A glutamate on a strand of the small ribosomal subunit protein eS6, from Methanothermobacter thermautotrophicus, meets both chains of the antibody Fv studied here. Around it lie other acidic residues and a hydrophobic patch.

Target sequence: MAFKVVISDKEKSVQMEVDPSESRGLIGLTIGDEFDGSIIGLSGYKLKITGGSDKNGFPMKKTVPGARRIRSLVSGGVGYKPRRDGERRRKTFRGNTISDDIVQINTVVIEKGEKPLEELLGADEE

Starting Fv: VH: QVQLVQSGAEVKKPGSSVKVSCKASGGNFALRGNHWVRQAPGQGLEWIGRINLYYGTINYNQKFKGRATITADKSTSTAYMELSSLRSEDTAVYYCARGTFRYASLLRYWGQGTLVTVSS VL: QIQLTQSPSSLSASVGDRVTITCSASSSINFLYWYQQKPGKAPKAWIYYTNQLASGVPSRFSGSGSGTDYTLTISSLQPEDFATYYCQQADSEPWTFGGGTKVEIK

A model of the two together, with the target as the first chain:
Amino acid sequence: MAFKVVISDKEKSVQMEVDPSESRGLIGLTIGDEFDGSIIGLSGYKLKITGGSDKNGFPMKKTVPGARRIRSLVSGGVGYKPRRDGERRRKTFRGNTISDDIVQINTVVIEKGEKPLEELLGADEE
Amino acid sequence: QVQLVQSGAEVKKPGSSVKVSCKASGGNFALRGNHWVRQAPGQGLEWIGRINLYYGTINYNQKFKGRATITADKSTSTAYMELSSLRSEDTAVYYCARGTFRYASLLRYWGQGTLVTVSS
Amino acid sequence: QIQLTQSPSSLSASVGDRVTITCSASSSINFLYWYQQKPGKAPKAWIYYTNQLASGVPSRFSGSGSGTDYTLTISSLQPEDFATYYCQQADSEPWTFGGGTKVEIK
């Protein structure tokens, strides 16, 4: 139900958890879409979706439309290094559209707000 | 800092209703929701529901739907939970709780609790 | 709704003992939360995201698990650790808590 949102700004990143009732505006967006950070309480920020993961841990793939899963042959990547030239393995990917099965959404900052992200996120954690 | 202060203990008869208040004060930051949780004597914790103050949305544990009513007054920063048709098994400490801006699902801030005793 | 079953319901241990508490979910969840409660007090947030310690929680506490099976471990029990510990899920509504594990001094 809750989304974990990872927000990257250059070489640093922060995480926050959003309640579904405060993040309904994210449902239906796809990898590459920009959104107003106010949807998740980050007024003044503009964010872009770069990826995510579903409940089963399968990563979203930008080139796969919708919310479906697809198995694709890959020749290399994170977590898989071929032992032989030309070796490939089937990996499961999740499509590029956010729905209620997504548990993590990766974003980057497109426009900064007036307050730093760490200040906003840490203000009530005393 | 966030503080949650609840109304005082109550003794009620079966069939009546109780309304518990929860006033937020201090360095109050944007809260994601106001939750209600109860604990019967010597027992565990039970989620009743929540209200999201920004959107005015309300979610109930189905067990209490029809008996529990959660409301809020934004001008006084006060949330309310009313439980009707009280039974002896409703005897419990009733807590209000809130998450942080960063962690909506972690109930970081808790009121002191309100003991509601239902006796015949 | 997702049921959380804690085990044991109570235990007695001596200062310095290693203590392990389990929490089993009736279906797979992504993250588990833990609370400490002392008598007459509201619960305190203790562990979030399965394995992250809340502010002020001593490093002798740790959390682990995935899917349906989760644990809270105290590596060397201290006098202030005698309390009841509750697990919680927020993956599905209604939010549910485990039945609690009371840790008592032997």

All structures and outcomes here are computed, and none has been checked by experiment. Binder residues carry H: (heavy) or L: (light) and are numbered sequentially along each chain, while target residues, such as that glutamate, E17, have no prefix. Each trial alters the template, the best design so far, and is compared with it.

Trial 1. L:A90, in CDR-L3, makes no lasting contact with the target. What does L:A90->M do?

Prediction: It is predicted to diminish binding and is dropped. No reliable complex emerges, and lost contacts cannot explain the result.

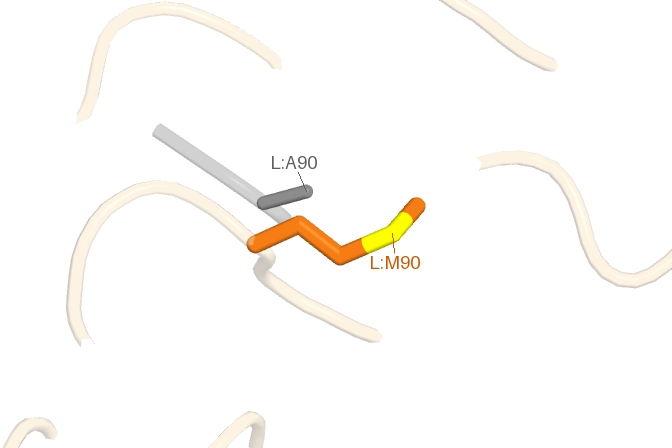
L:A90->M, old side chain gray and new one orange, with no target residue (blue in close-ups) near enough to draw. Throughout, dashed lines are the polar contacts of just the one model drawn; the text follows the consensus of the predictions, so the two can differ.

Trial 2. In CDR-H3, H:R102 forms salt bridges with E118 and E125, rests against M16 and L121, and hydrogen-bonds to the backbone of Q15 and E17. How does H:R102->M fare?

Prediction: The calculation disfavors it, so arginine stays. The pose is uncertain, but methionine cannot pair with the glutamates, which probably matters.

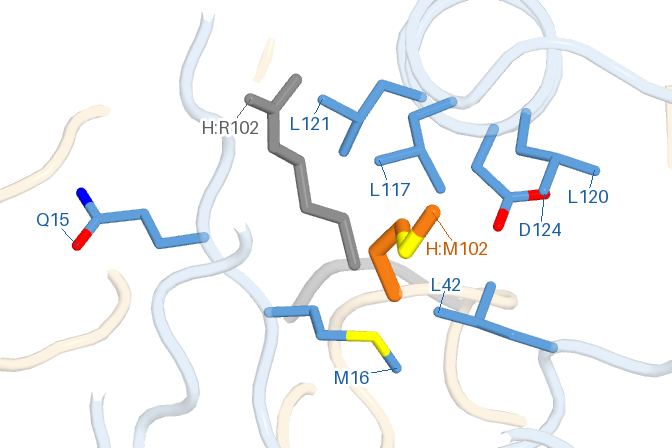
H:R102->M with target Q15, M16, L120, L121 and D124.

Trial 3. H:A104, also in CDR-H3, lies against D19. What follows from adding a hydroxyl with H:A104->S?

Prediction: Predicted binding is about the same, and the template is kept. The model cannot place this variant reliably, so the hydroxyl's role is unknown.

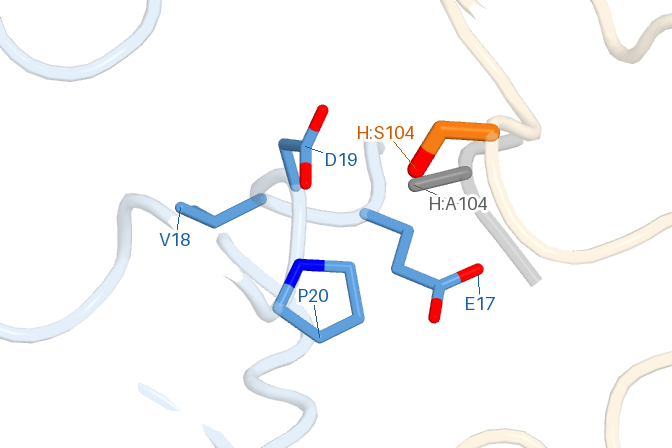
H:A104->S beside target E17, V18, D19 and P20.

Trial 4. H:N52 in CDR-H2 grazes E22, and H:A104 leans on D19. What comes of H:N52->R / H:A104->S?

Prediction: The pair is a predicted loss, without a dependable pose, and is discarded. Serine alone is neutral, so suspicion falls on the arginine, perhaps too long to fit despite the nearby acids.

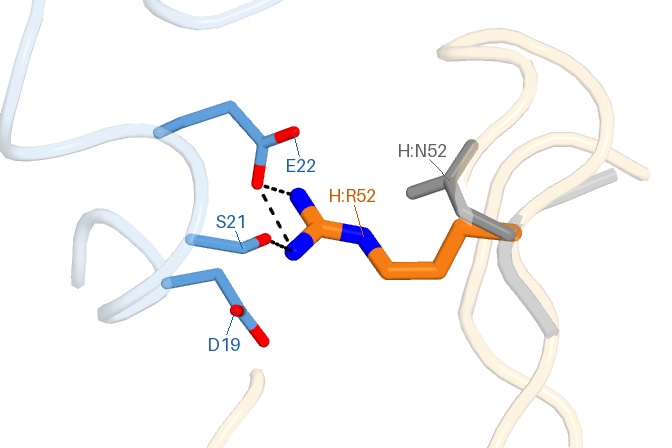
H:N52->R near target D19, S21 and E22, with the old binder laid onto the new pose.

Trial 5. L:D91 in CDR-L3 only brushes M1 and K55. Does L:D91->S matter?

Prediction: It is predicted to be harmless but no improvement, and is not adopted. Serine still brushes M1. Elsewhere H:T100 gains a hydrogen bond to E125 while H:R102 loses its salt bridge to E118, shifts that may offset each other.

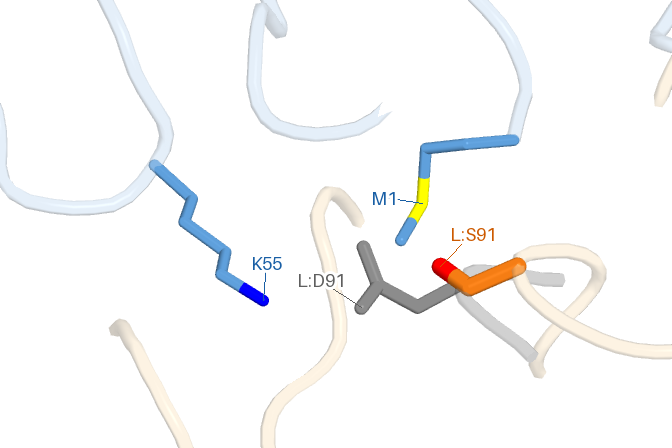
L:D91->S with target M1 and K55.

Trial 6. H:L31 in CDR-H1 has no consistent partner on the target. What is the effect of H:L31->N?

Prediction: The variant is predicted to bind worse, and leucine remains. With no trustworthy pose, the contacts offer no explanation.

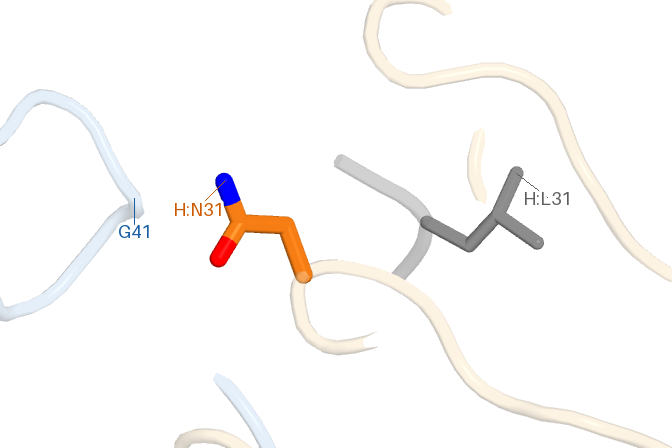
H:L31->N near target G41, with the old binder overlaid on the new pose.

Trial 7. H:A30 in CDR-H1 makes no regular contact. H:F101 in CDR-H3 sits against M16, G41, L42, L120 and L121, and its backbone hydrogen-bonds to D124. What happens with H:A30->V / H:F101->L?

Prediction: The pair is predicted to boost binding and becomes the template. Valine does not engage the target, while leucine keeps M16, G41, L121 and the bond to D124. H:R50 and H:Y55 gain hydrogen bonds to S21 and the E22 backbone, respectively. A smaller hydrophobic residue may let neighboring loops settle closer, though neither replacement is tested alone.

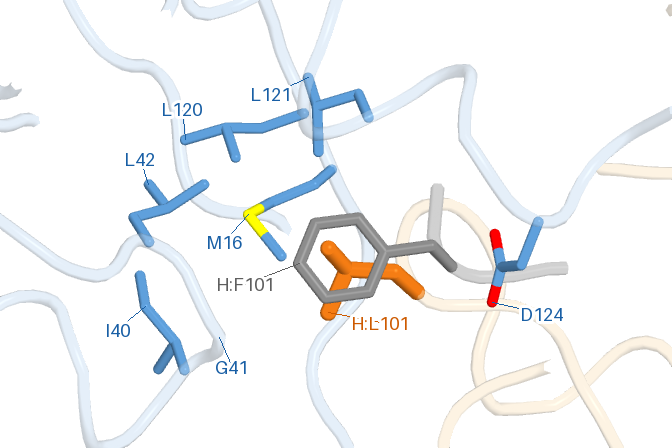
H:F101->L among target M16, G41, L42, L120, L121 and D124.

Trial 8. H:T57 in CDR-H2 skims S21 and R24. What does the larger side chain of H:T57->Y bring?

Prediction: The calculation is indifferent, so threonine stays. Tyrosine lies against S21 and E22 and hydrogen-bonds to the latter, but H:Y55 loses its bond to the E22 backbone and H:L101 leaves G41. The contacts seem to be traded evenly.

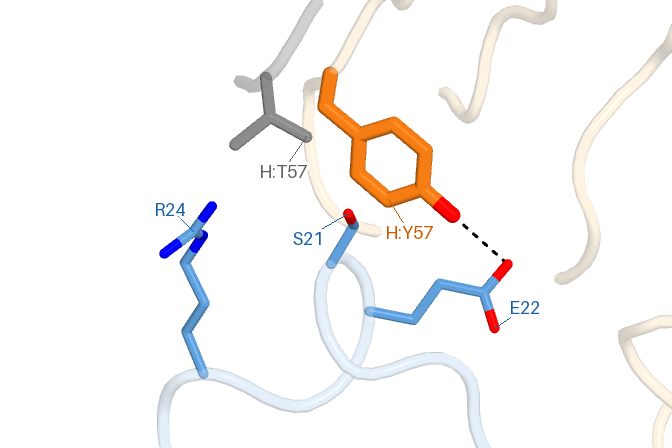
H:T57->Y with target S21, E22 and R24.

Trial 9. In the current template, H:A104 hydrogen-bonds through its backbone to E17. How does H:A104->S fare in this setting?

Prediction: This time it is a predicted gain, and it is carried forward. Serine keeps the E17 bond, adds one to the V18 backbone and rests on D19. That aspartate trades its salt bridge with H:R50 for one with H:R32 and also bonds to H:N52. The contrast with trial 3 suggests that the replacements of trial 7 position the loop where a hydroxyl is useful.

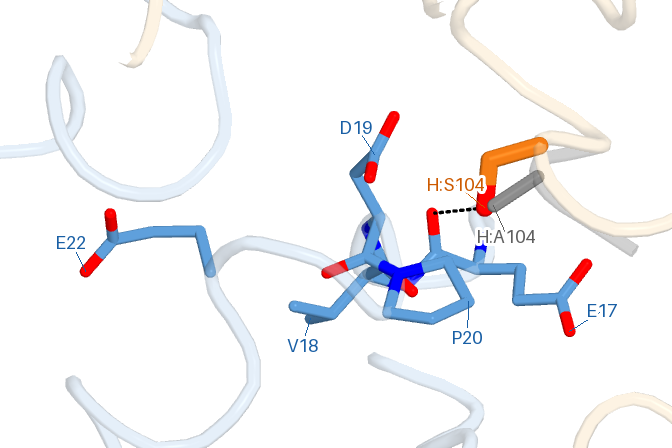
H:A104->S with target E17, V18, D19 and E22.

Trial 10. H:N28 in CDR-H1 just reaches D124, and H:N52 now hydrogen-bonds to D19. What results from H:N28->D / H:N52->R?

Prediction: The predicted loss is large, and neither replacement is kept. No credible pose is found. Aspartate may repel D124, and arginine may crowd the space by D19, in line with trial 4, but their shares cannot be separated.

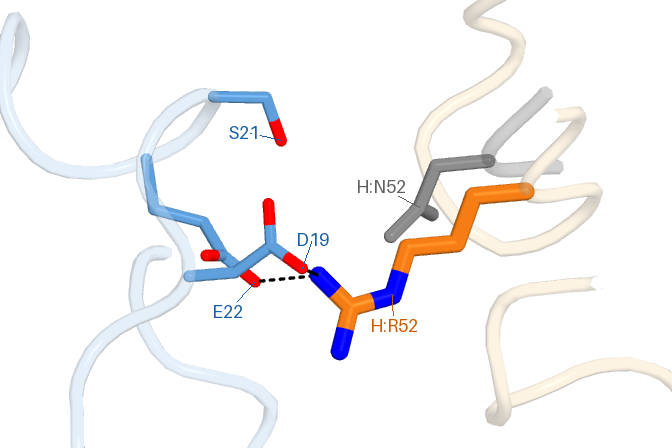
H:N52->R beside target D19, S21 and E22.

Trial 11. H:Y54 in CDR-H2 covers S38 and G41 and hydrogen-bonds to S43 and the S38 backbone. What does H:Y54->L change?

Prediction: It is predicted to be harmful, so tyrosine is retained. Leucine makes only glancing contact with E22, S38 and G41, and the bonds around D19 rearrange. This polar edge probably suits the reach and hydroxyl of tyrosine.

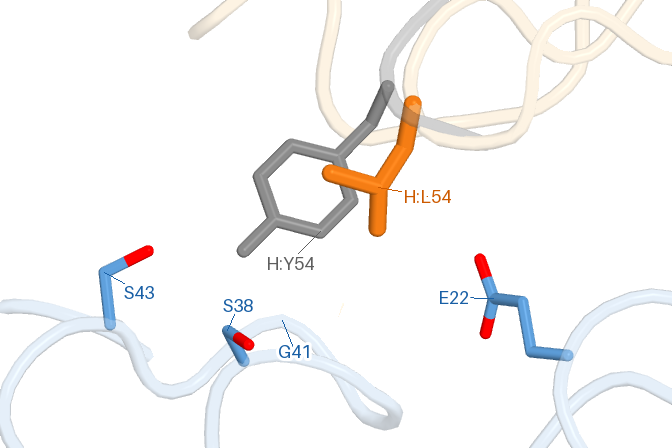
H:Y54->L with target E22, S38, G41 and S43.

Trial 12. H:S104 bonds to E17 and the V18 backbone and lies against D19. How is H:S104->W received?

Prediction: It is strongly disfavored by the calculation and set aside. The complex is not reliably modelled. Alanine and serine both fit beside the target strand, so the likely problem is the bulk of the indole ring.

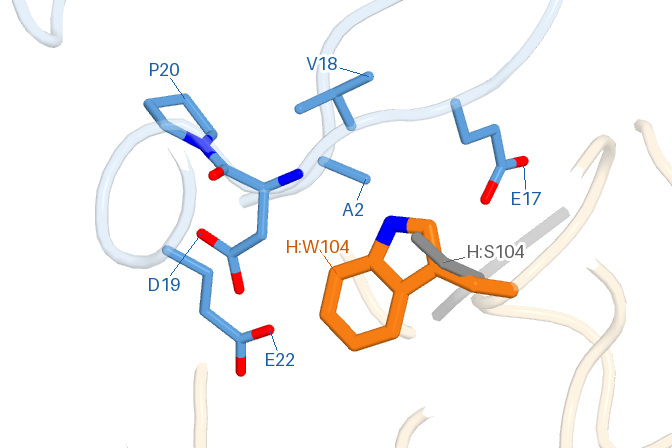
H:S104->W with target A2, E17, V18, D19 and E22.

Trial 13. H:N28 grazes D124, while H:L101 contacts M16, G41 and L121 and bonds through its backbone to D124. What about H:N28->D / H:L101->F?

Prediction: This variant is predicted to bind worse, and the template stands. Aspartate has no stable contact, while phenylalanine regains L42 and L120, so broader contact is no guarantee of improvement. The result fits a preference for leucine, as in trial 7, but repulsion between H:D28 and D124 could also account for it.

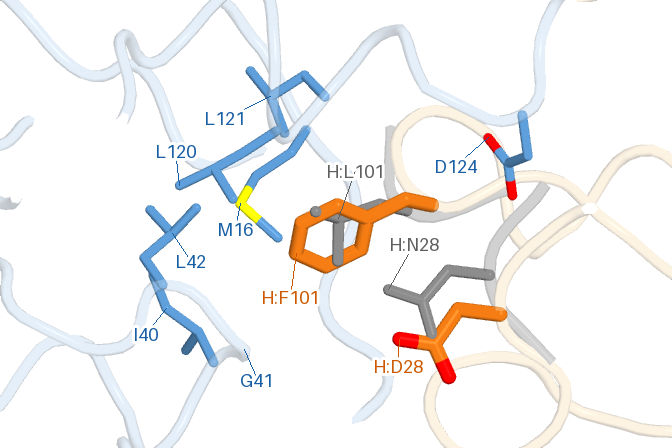
H:N28->D / H:L101->F with target M16, L42, L120, L121 and D124.

Trial 14. H:R32 in CDR-H1 forms a salt bridge with D19, and H:L101 lies on M16, G41 and L121. Where does H:R32->K / H:L101->N lead?

Prediction: The pair is predicted to diminish binding greatly and is rejected. There is no firm pose to inspect. Asparagine plausibly suits the hydrophobic patch poorly, while lysine keeps the charge but not arginine's hydrogen-bonding geometry. Either could contribute.

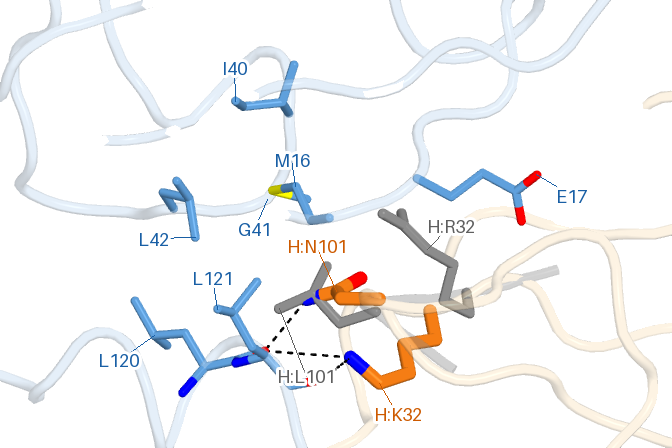
H:R32->K / H:L101->N with target M16, E17, I40, G41 and L121.

Trial 15. H:L31 now makes faint contact with G41. What does H:L31->S do?

Prediction: It is predicted to be helpful and enters the template. Serine itself only skims E22 and G41, but its neighbors shift. H:N28 hydrogen-bonds to D124, H:R32 to the I40 backbone, and the H:G33 backbone to E22, while H:R32 and H:N52 give up their bonds to D19. Since asparagine is disfavored here on an earlier template, small size may matter more than polarity in letting CDR-H1 reseat.

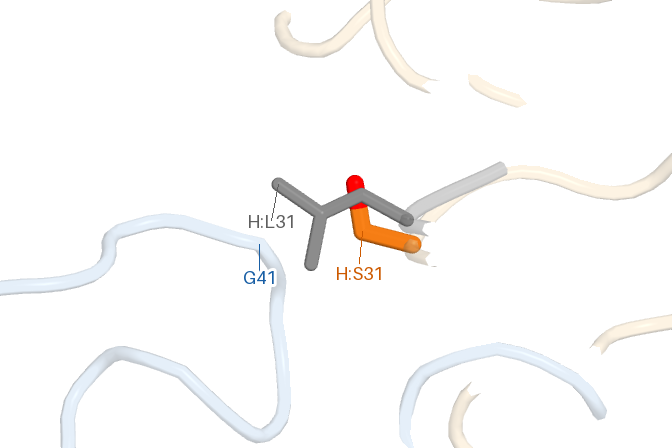
H:L31->S near target G41, with the old binder superposed on the new pose.

Trial 16. H:L101 now rests against G41, L120 and D124, keeping its backbone bond to D124. What is the consequence of H:L101->K?

Prediction: The variant is predicted to bind far worse, so leucine stays. No convincing pose results. Despite the acids nearby, lysine would probably bury its charge among hydrophobic side chains.

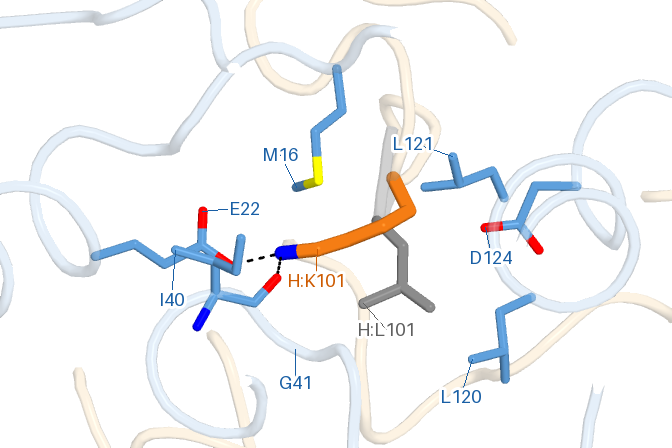
H:L101->K among target M16, I40, G41, L120, L121 and D124.

The best design is that of trial 15, which carries H:A30->V / H:L31->S / H:F101->L / H:A104->S. It is predicted to bind far better than the start, with moderate confidence in its modelled interface.

Final Fv: VH: QVQLVQSGAEVKKPGSSVKVSCKASGGNFVSRGNHWVRQAPGQGLEWIGRINLYYGTINYNQKFKGRATITADKSTSTAYMELSSLRSEDTAVYYCARGTLRYSSLLRYWGQGTLVTVSS VL: QIQLTQSPSSLSASVGDRVTITCSASSSINFLYWYQQKPGKAPKAWIYYTNQLASGVPSRFSGSGSGTDYTLTISSLQPEDFATYYCQQADSEPWTFGGGTKVEIK

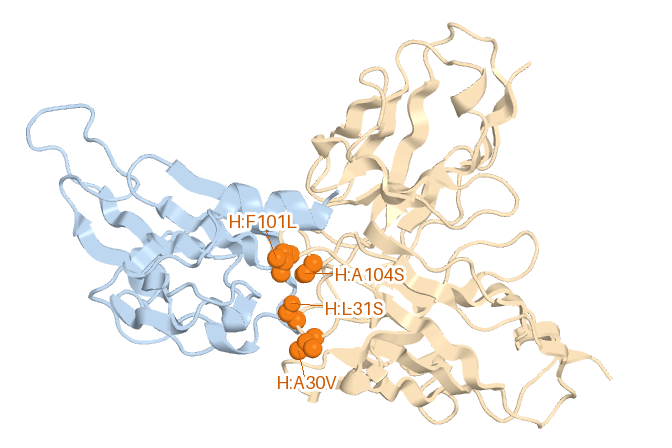
The whole final complex, target pale blue and binder pale orange, with side chains that differ from the start as orange spheres.

The predictions favor a binder whose CDR-H3 matches both the greasy and the acidic parts of this site. That means a hydrophobic residue at H:101, leucine in the best designs, and arginine at H:102 to pair with E118 and E125. At H:104 they favor a small side chain, with serine able to hydrogen-bond to the target backbone. E17 is held by the backbone of this loop and by H:S105 and L:Y33, side chains that no trial probes.

Around this core, the calculation favors a small serine at H:31 and tyrosine at H:54 against S38. The best design also keeps H:N28 bonded to D124, H:R32 to the I40 backbone, H:R50 to D19 and H:N52 to E22. The predictions argue against lysine at H:101, methionine at H:102, bulk at H:104 or L:90, asparagine at H:31 and leucine at H:54. Arginine at H:52, aspartate at H:28, lysine at H:32 and asparagine at H:101 also look unfavorable, although each appears only alongside another replacement.